Interviewer: What stands out at this site on the Siphovirus-type tail component C-terminal domain-containing protein of Veillonella seminalis?

Designer: A loop glutamate that several side chains of the starting antibody Fv meet. Structures and outcomes here are all computed predictions, not laboratory measurements.

Interviewer: The target is: MEVTKAPMVVHNLGSVDTPMTFRLIPKKEMPAVTIWHEEMKKHMKLSDALLIAPRMAMVNTKEGTVWRDEANSINTFSGQFLSAVPGKNTFFYTGGAGRIEISFTNRWFL

The starting heavy (HC) and light (LC) chains, each numbered sequentially, are: VH: EVQLVESGGGLVQPGGSLRLSCAASGFTIYSLYMHWVRQSPGKGLEWVARILPKFSSIRYADSVKGRFTISADTSKNTAYLQMNSLRAEDTAIYYCSRVDLKIVPGMDYWGQGTLVTVSS VL: DIQMTQSPILLSASVGDRVTITCRASQDIGDNLAWYQQRTNGSPRLLIYSATSLHSGVPSRFSGSRSGTDFTLTISSLQPEDIADYYCQQSEDSPATFGAGTKVEIK

Predicted starting complex, target first:
Amino acid sequence: MEVTKAPMVVHNLGSVDTPMTFRLIPKKEMPAVTIWHEEMKKHMKLSDALLIAPRMAMVNTKEGTVWRDEANSINTFSGQFLSAVPGKNTFFYTGGAGRIEISFTNRWFL
Amino acid sequence: EVQLVESGGGLVQPGGSLRLSCAASGFTIYSLYMHWVRQSPGKGLEWVARILPKFSSIRYADSVKGRFTISADTSKNTAYLQMNSLRAEDTAIYYCSRVDLKIVPGMDYWGQGTLVTVSS
Amino acid sequence: DIQMTQSPILLSASVGDRVTITCRASQDIGDNLAWYQQRTNGSPRLLIYSATSLHSGVPSRFSGSRSGTDFTLTISSLQPEDIADYYCQQSEDSPATFGAGTKVEIK
């Protein structure tokens, strides 16, 4: 998927906010990416001039980590580590052609 | 228990081919990095290749580009190194290792190694 | 490519000595450096990751430090079981280069 602004929608079928993993896969480059979460009214940014294909970035919001391939790149991060809220979660991004993959695990209050 | 087991080494003539296997157990290789690292007799460690299977993200050392192919079969939880056009300087013990960034940013488990000898 | 210049190549010391092994990166790699131990006939073993973090199960006599592009592995009191080869490796960029190694022996 090549997307500079198209929404990505995921559904958290659980009853609690859950941490997420974002994989950023540039087609050419993603030197300044902002990812927006519409329902939370929050965003996160990666400013990394070295995020050039075929390199990829990973944001793990559970651990608060950012990796470019196997290199720690937390210094590129600003904003807030995003979660998947219960129900509908709508994401979009700006800052370069490529693909963003989102993953998370449903969680429940007992 | 995490375990890596290499196999497929042996004696081969220059220009020949071998396929190495790295069978993993105790973890799933799909979403983490699998590396091949070799060590010539009496010499140090040399990184060869790595794969992140989920994204088919592959890198090679310049010394093996065009001759070696790293791959993974996630249904068998196994990484492979296809080595073609082998040269005497490819003679080494070949190790596989993993990096799971969710645990530590380093090769925390290594196999026992498999010997490849390229000789006339 | 990022070169890792490791020194010394051979280190002879007595039991109980403080020993220091260094690696210099050819460019800035941040803290993206690991140290490995390899005993005779063994596979490499992770000692230090992220330049300074001690891996689980590694004795506390091992430590790592960084000053700019210079990295140091220290064994505060050398033990007989520390006879091994030691390697640094950078994870900043592909190819993931290793230092040439340091052989540590008891004199």

How do they meet?

Designer: That glutamate, target E70, touches HC Y33, H35, R50 and L101. Nearby, HC L101 and P105 lie against target W67, while HC F55 covers a strand patch around target R23.

Interviewer: Take HC Y33→H and F55→D with LC N32→Y and E92→I.

Designer: The calculation strongly disfavors them. The original residues meet target E70, the R23 patch, A71 and N72, and R68, respectively. The variant has no reliable placement, so blame can't be assigned.

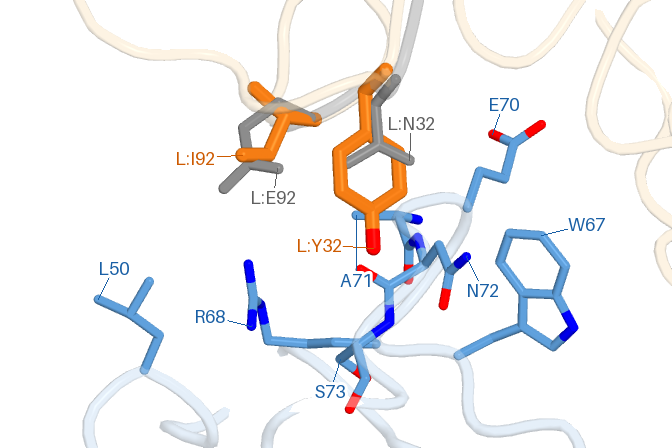
LC N32→Y and E92→I overlaid on the earlier pose near target R68, A71 and N72, with old side chains gray, new ones orange and target residues blue. Throughout, dashed lines are the polar contacts of just the one model drawn; the text goes by what most predictions agree on, which may be fewer bonds.

Interviewer: And HC Y33→R with L101→M?

Designer: Binding is predicted to weaken sharply. Both original residues pack against target E70. Arginine could in principle pair with that acid, but no dependable complex emerges.

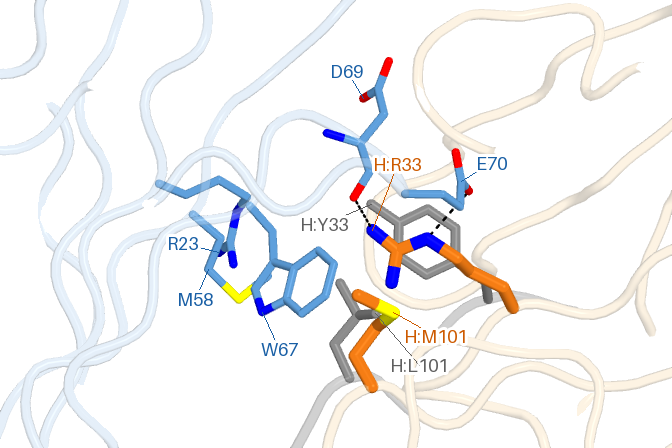
HC Y33→R and L101→M near target W67 and E70.

Interviewer: What about HC F55→L with L101→K?

Designer: The modelled interface deteriorates badly, leaving the pose uncertain. The pair removes a ring from the target's R23 patch and puts a charge where leucine meets target W67; either could be costly.

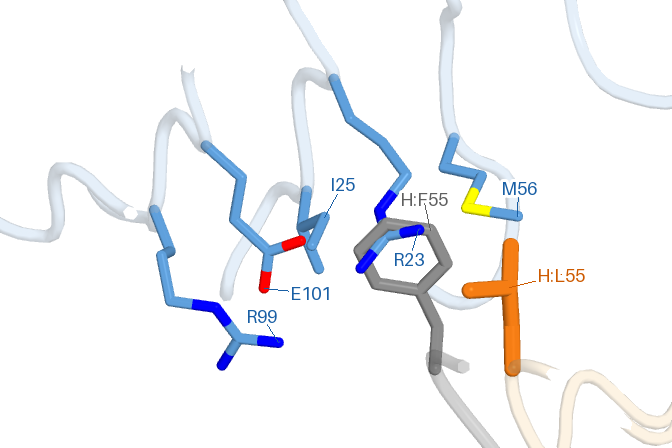
HC F55→L near target R23, I25, M56 and E101.

Interviewer: HC V99→L and L101→Y, both in CDR-H3?

Designer: They are predicted to impair binding severely. HC V99 only grazes target E70, beside L101. Two larger side chains may crowd that spot, though there is no trustworthy structure to check.

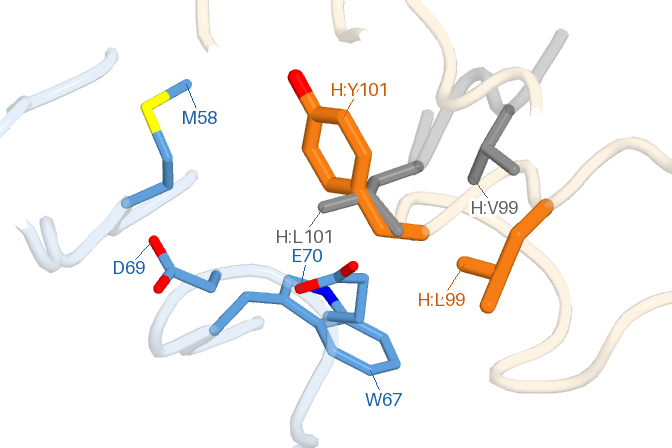
HC V99→L and L101→Y near target W67 and E70.

Interviewer: LC E92→M, in CDR-L3?

Designer: The calculation favors it, and it becomes the current lead. A salt bridge to target R68 gives way to light contact with L50, R68 and A71. Perhaps that bridge barely repays the cost of stripping water from its charges, and a neutral side chain fits more easily.

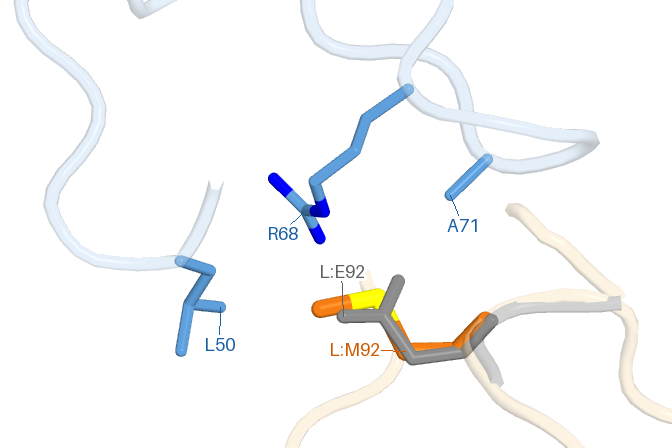
LC E92→M beside target L50, R68 and A71.

Interviewer: HC Y33→H, L52→F and R59→G, plus LC S91→G?

Designer: Predicted binding is far weaker than the current lead's, with no credible docking. The glycines remove HC R59's salt bridge to target D69 and LC S91's side chain, at a position hydrogen-bonded to E70's backbone. The other edits disturb contacts near target E70 and R23.

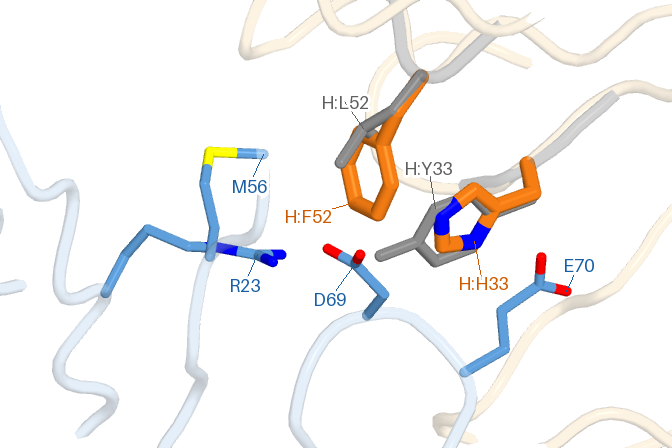
HC Y33→H and L52→F overlaid on the earlier pose near target R23, M56, D69 and E70.

Interviewer: What does HC F55→L do alone?

Designer: It is heavily disfavored by the calculation. Phenylalanine in this CDR-H2 position reaches target R23, I25, M56 and E101; leucine keeps only R23. HC R59 gains a hydrogen bond to target P54's backbone, but that doesn't compensate. The patch seems to need a broad, flat ring.

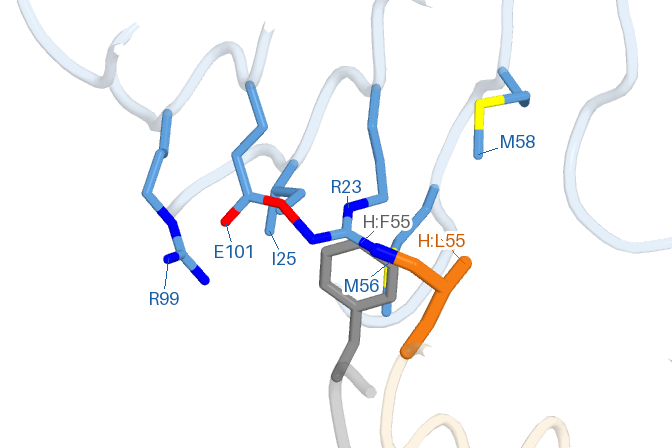
HC F55→L against target R23, I25, M56 and E101.

Interviewer: And next door, HC K54→F?

Designer: The modelled interface deteriorates. Lysine brushes target E101, whereas phenylalanine finds no lasting partner. HC F55 trades target I25 and E101 for M58, and HC Y33 loses target D69. The lysine may help position the loop through its attraction to E101.

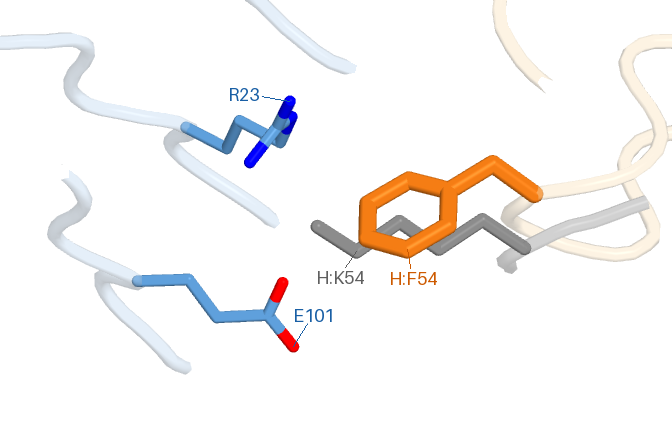
HC K54→F near target R23 and E101.

Interviewer: HC L52→A with L101→G?

Designer: Binding is predicted to weaken greatly, and the pose is unresolved. Trimming both leucines removes glancing contact with target R23 and M56 as well as packing against W67 and E70.

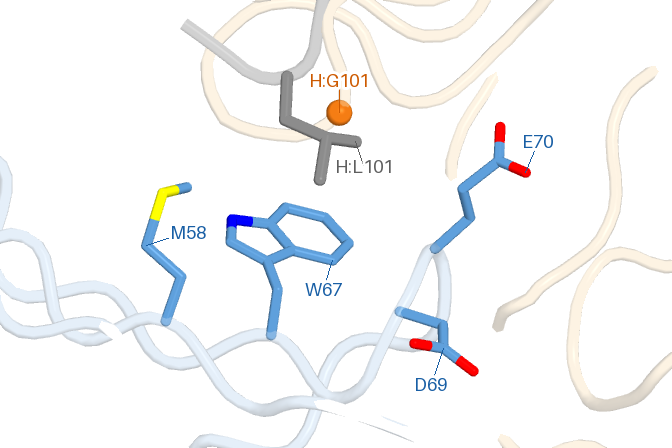
HC L101→G overlaid on the earlier pose near target W67 and E70.

Interviewer: HC L101→S by itself?

Designer: That alone is predicted to impair binding severely. No convincing complex forms, presumably because a small polar serine can't cover target W67's indole ring as leucine does.

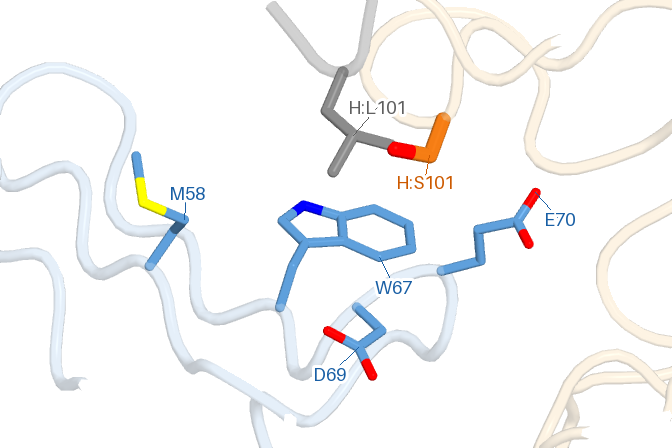
HC L101→S near target W67 and E70.

Interviewer: HC Y33→L, in CDR-H1?

Designer: The calculation strongly disfavors it and can't place the Fv reliably. Tyrosine rests against target D69 and E70. Histidine and arginine also fare poorly here, albeit alongside other edits, so tyrosine's particular shape probably matters.

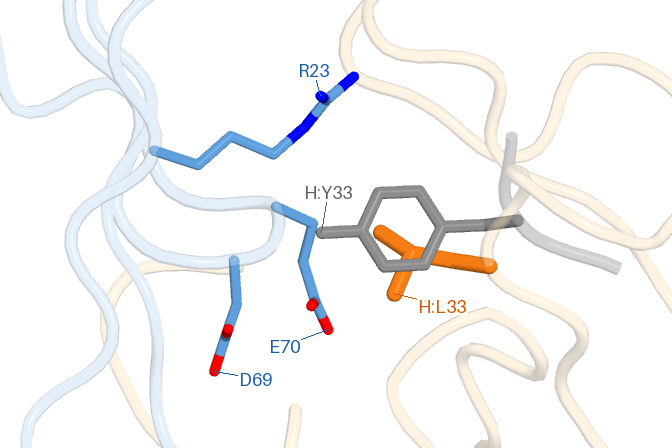
HC Y33→L near target D69 and E70.

Interviewer: HC L52→T and S57→A with LC N32→P and D93→N?

Designer: The modelled interface deteriorates drastically, with no settled pose. Both HC positions skim target M56. LC N32 hydrogen-bonds to target N72's backbone, which proline's side chain cannot do, and neutralizing LC D93 forfeits a salt bridge to target R55. Their effects can't be separated.

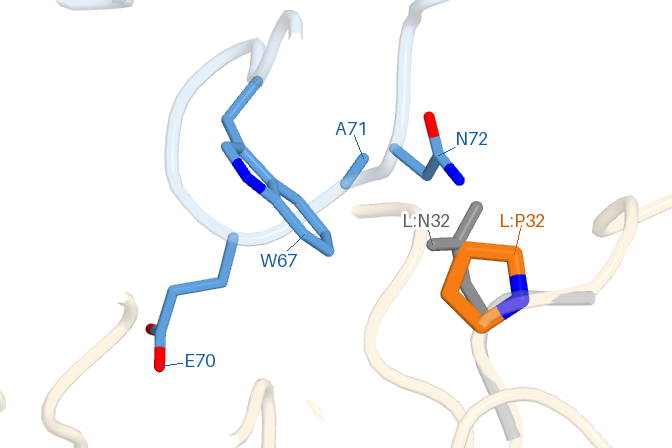
LC N32→P overlaid on the earlier pose near target A71 and N72.

Interviewer: LC M92→Q with S94→Y?

Designer: The pair is predicted to strengthen binding and joins the current lead. Glutamine still brushes target R68 and A71. Where serine has no steady contact, tyrosine packs against target D69 and E70 and hydrogen-bonds to E70, although HC Y33 loses D69 and HC V99 loses E70. The tyrosine is a plausible cause, but isn't tested alone.

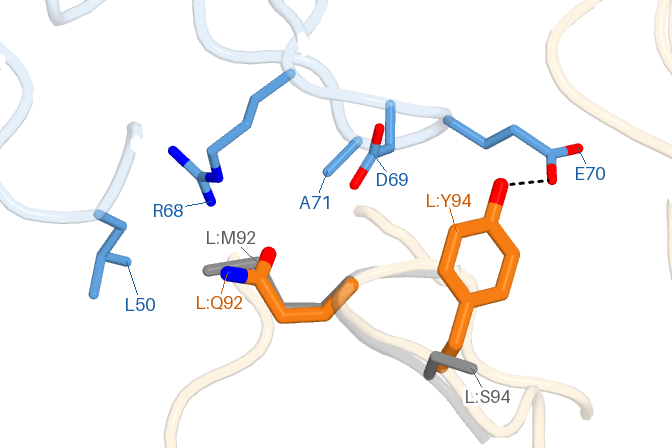
LC M92→Q and S94→Y beside target R68, D69, E70 and A71.

Interviewer: HC Y30→R, S56→D, S57→D and D100→N?

Designer: The modelled interface improves, and all four are carried forward. Only HC D57 engages the target, replacing serine's faint touch on M56 with a salt bridge to R23. HC R59 gains a hydrogen bond to target P54's backbone, while HC F55 loses target I25 and M56. The new charge pair may explain the gain, but the other edits could contribute indirectly.

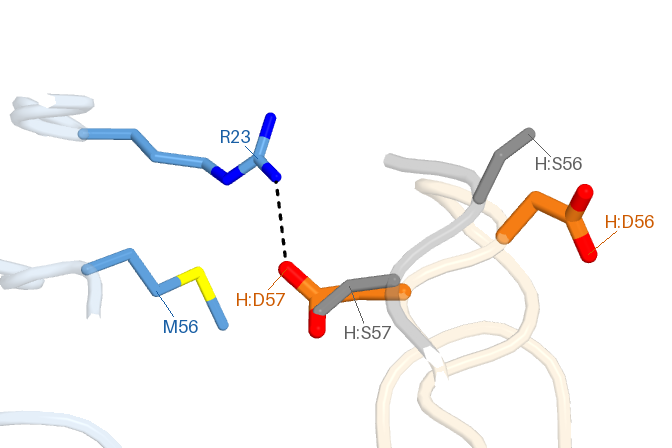
HC S56→D and S57→D near target R23 and M56.

Interviewer: HC F55→Y and D56→G with LC Q92→E and Y94→S?

Designer: Together they are predicted to weaken binding. HC Y55 keeps phenylalanine's contacts with target R23 and M58, and HC position 56 stays out of contact. Salt bridges return from LC E92 to target R68 and HC R50 to target E70. However, LC Y94's contacts vanish, and HC D57 leaves target R23 and sits near the like-charged D69, losses that probably outweigh those bridges.

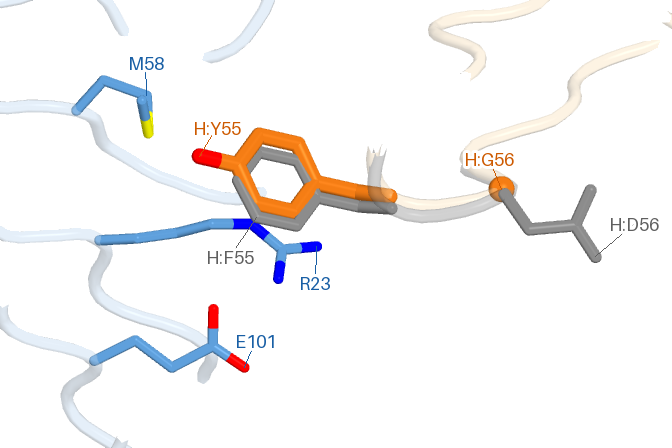
HC F55→Y and D56→G near target R23, M58 and E101.

Interviewer: Which design comes out best?

Designer: The current lead, carrying HC Y30→R, S56→D, S57→D and D100→N with LC E92→Q and S94→Y. Its predicted binding is far better than the start's, and its interface is confidently modelled.

Its sequences are: VH: EVQLVESGGGLVQPGGSLRLSCAASGFTIRSLYMHWVRQSPGKGLEWVARILPKFDDIRYADSVKGRFTISADTSKNTAYLQMNSLRAEDTAIYYCSRVNLKIVPGMDYWGQGTLVTVSS VL: DIQMTQSPILLSASVGDRVTITCRASQDIGDNLAWYQQRTNGSPRLLIYSATSLHSGVPSRFSGSRSGTDFTLTISSLQPEDIADYYCQQSQDYPATFGAGTKVEIK

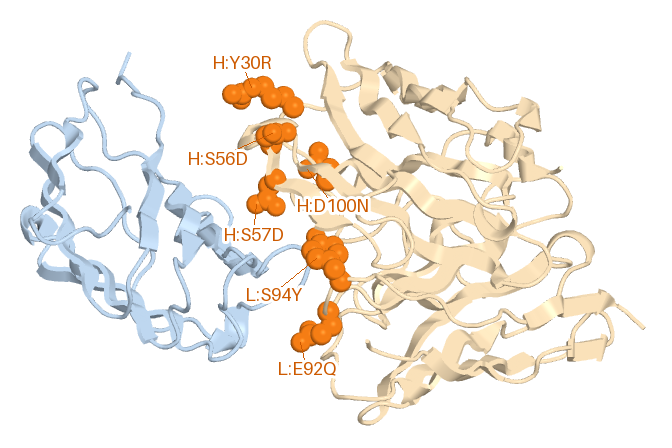
The final complex, with target pale blue, binder pale orange and changed side chains as orange spheres.

Interviewer: So what does this target want?

Designer: The predictions favor surrounding target D69 and E70 with tyrosines at HC 33 and LC 94, a hydrogen bond from HC H35, and positive charges at HC 50 and 59. Target W67 suits nonpolar cover from HC L101 and P105. Target R23 suits a ring at HC 55 and probably an acid at HC 57. The best design also keeps HC K54, LC N32 against target N72's backbone, and LC D93 opposite target R55.

The calculations favor a neutral residue over glutamate at LC 92, despite the lost salt bridge. They argue against leucine at HC 33 or 55, phenylalanine at HC 54, and shrinking HC L101 to serine.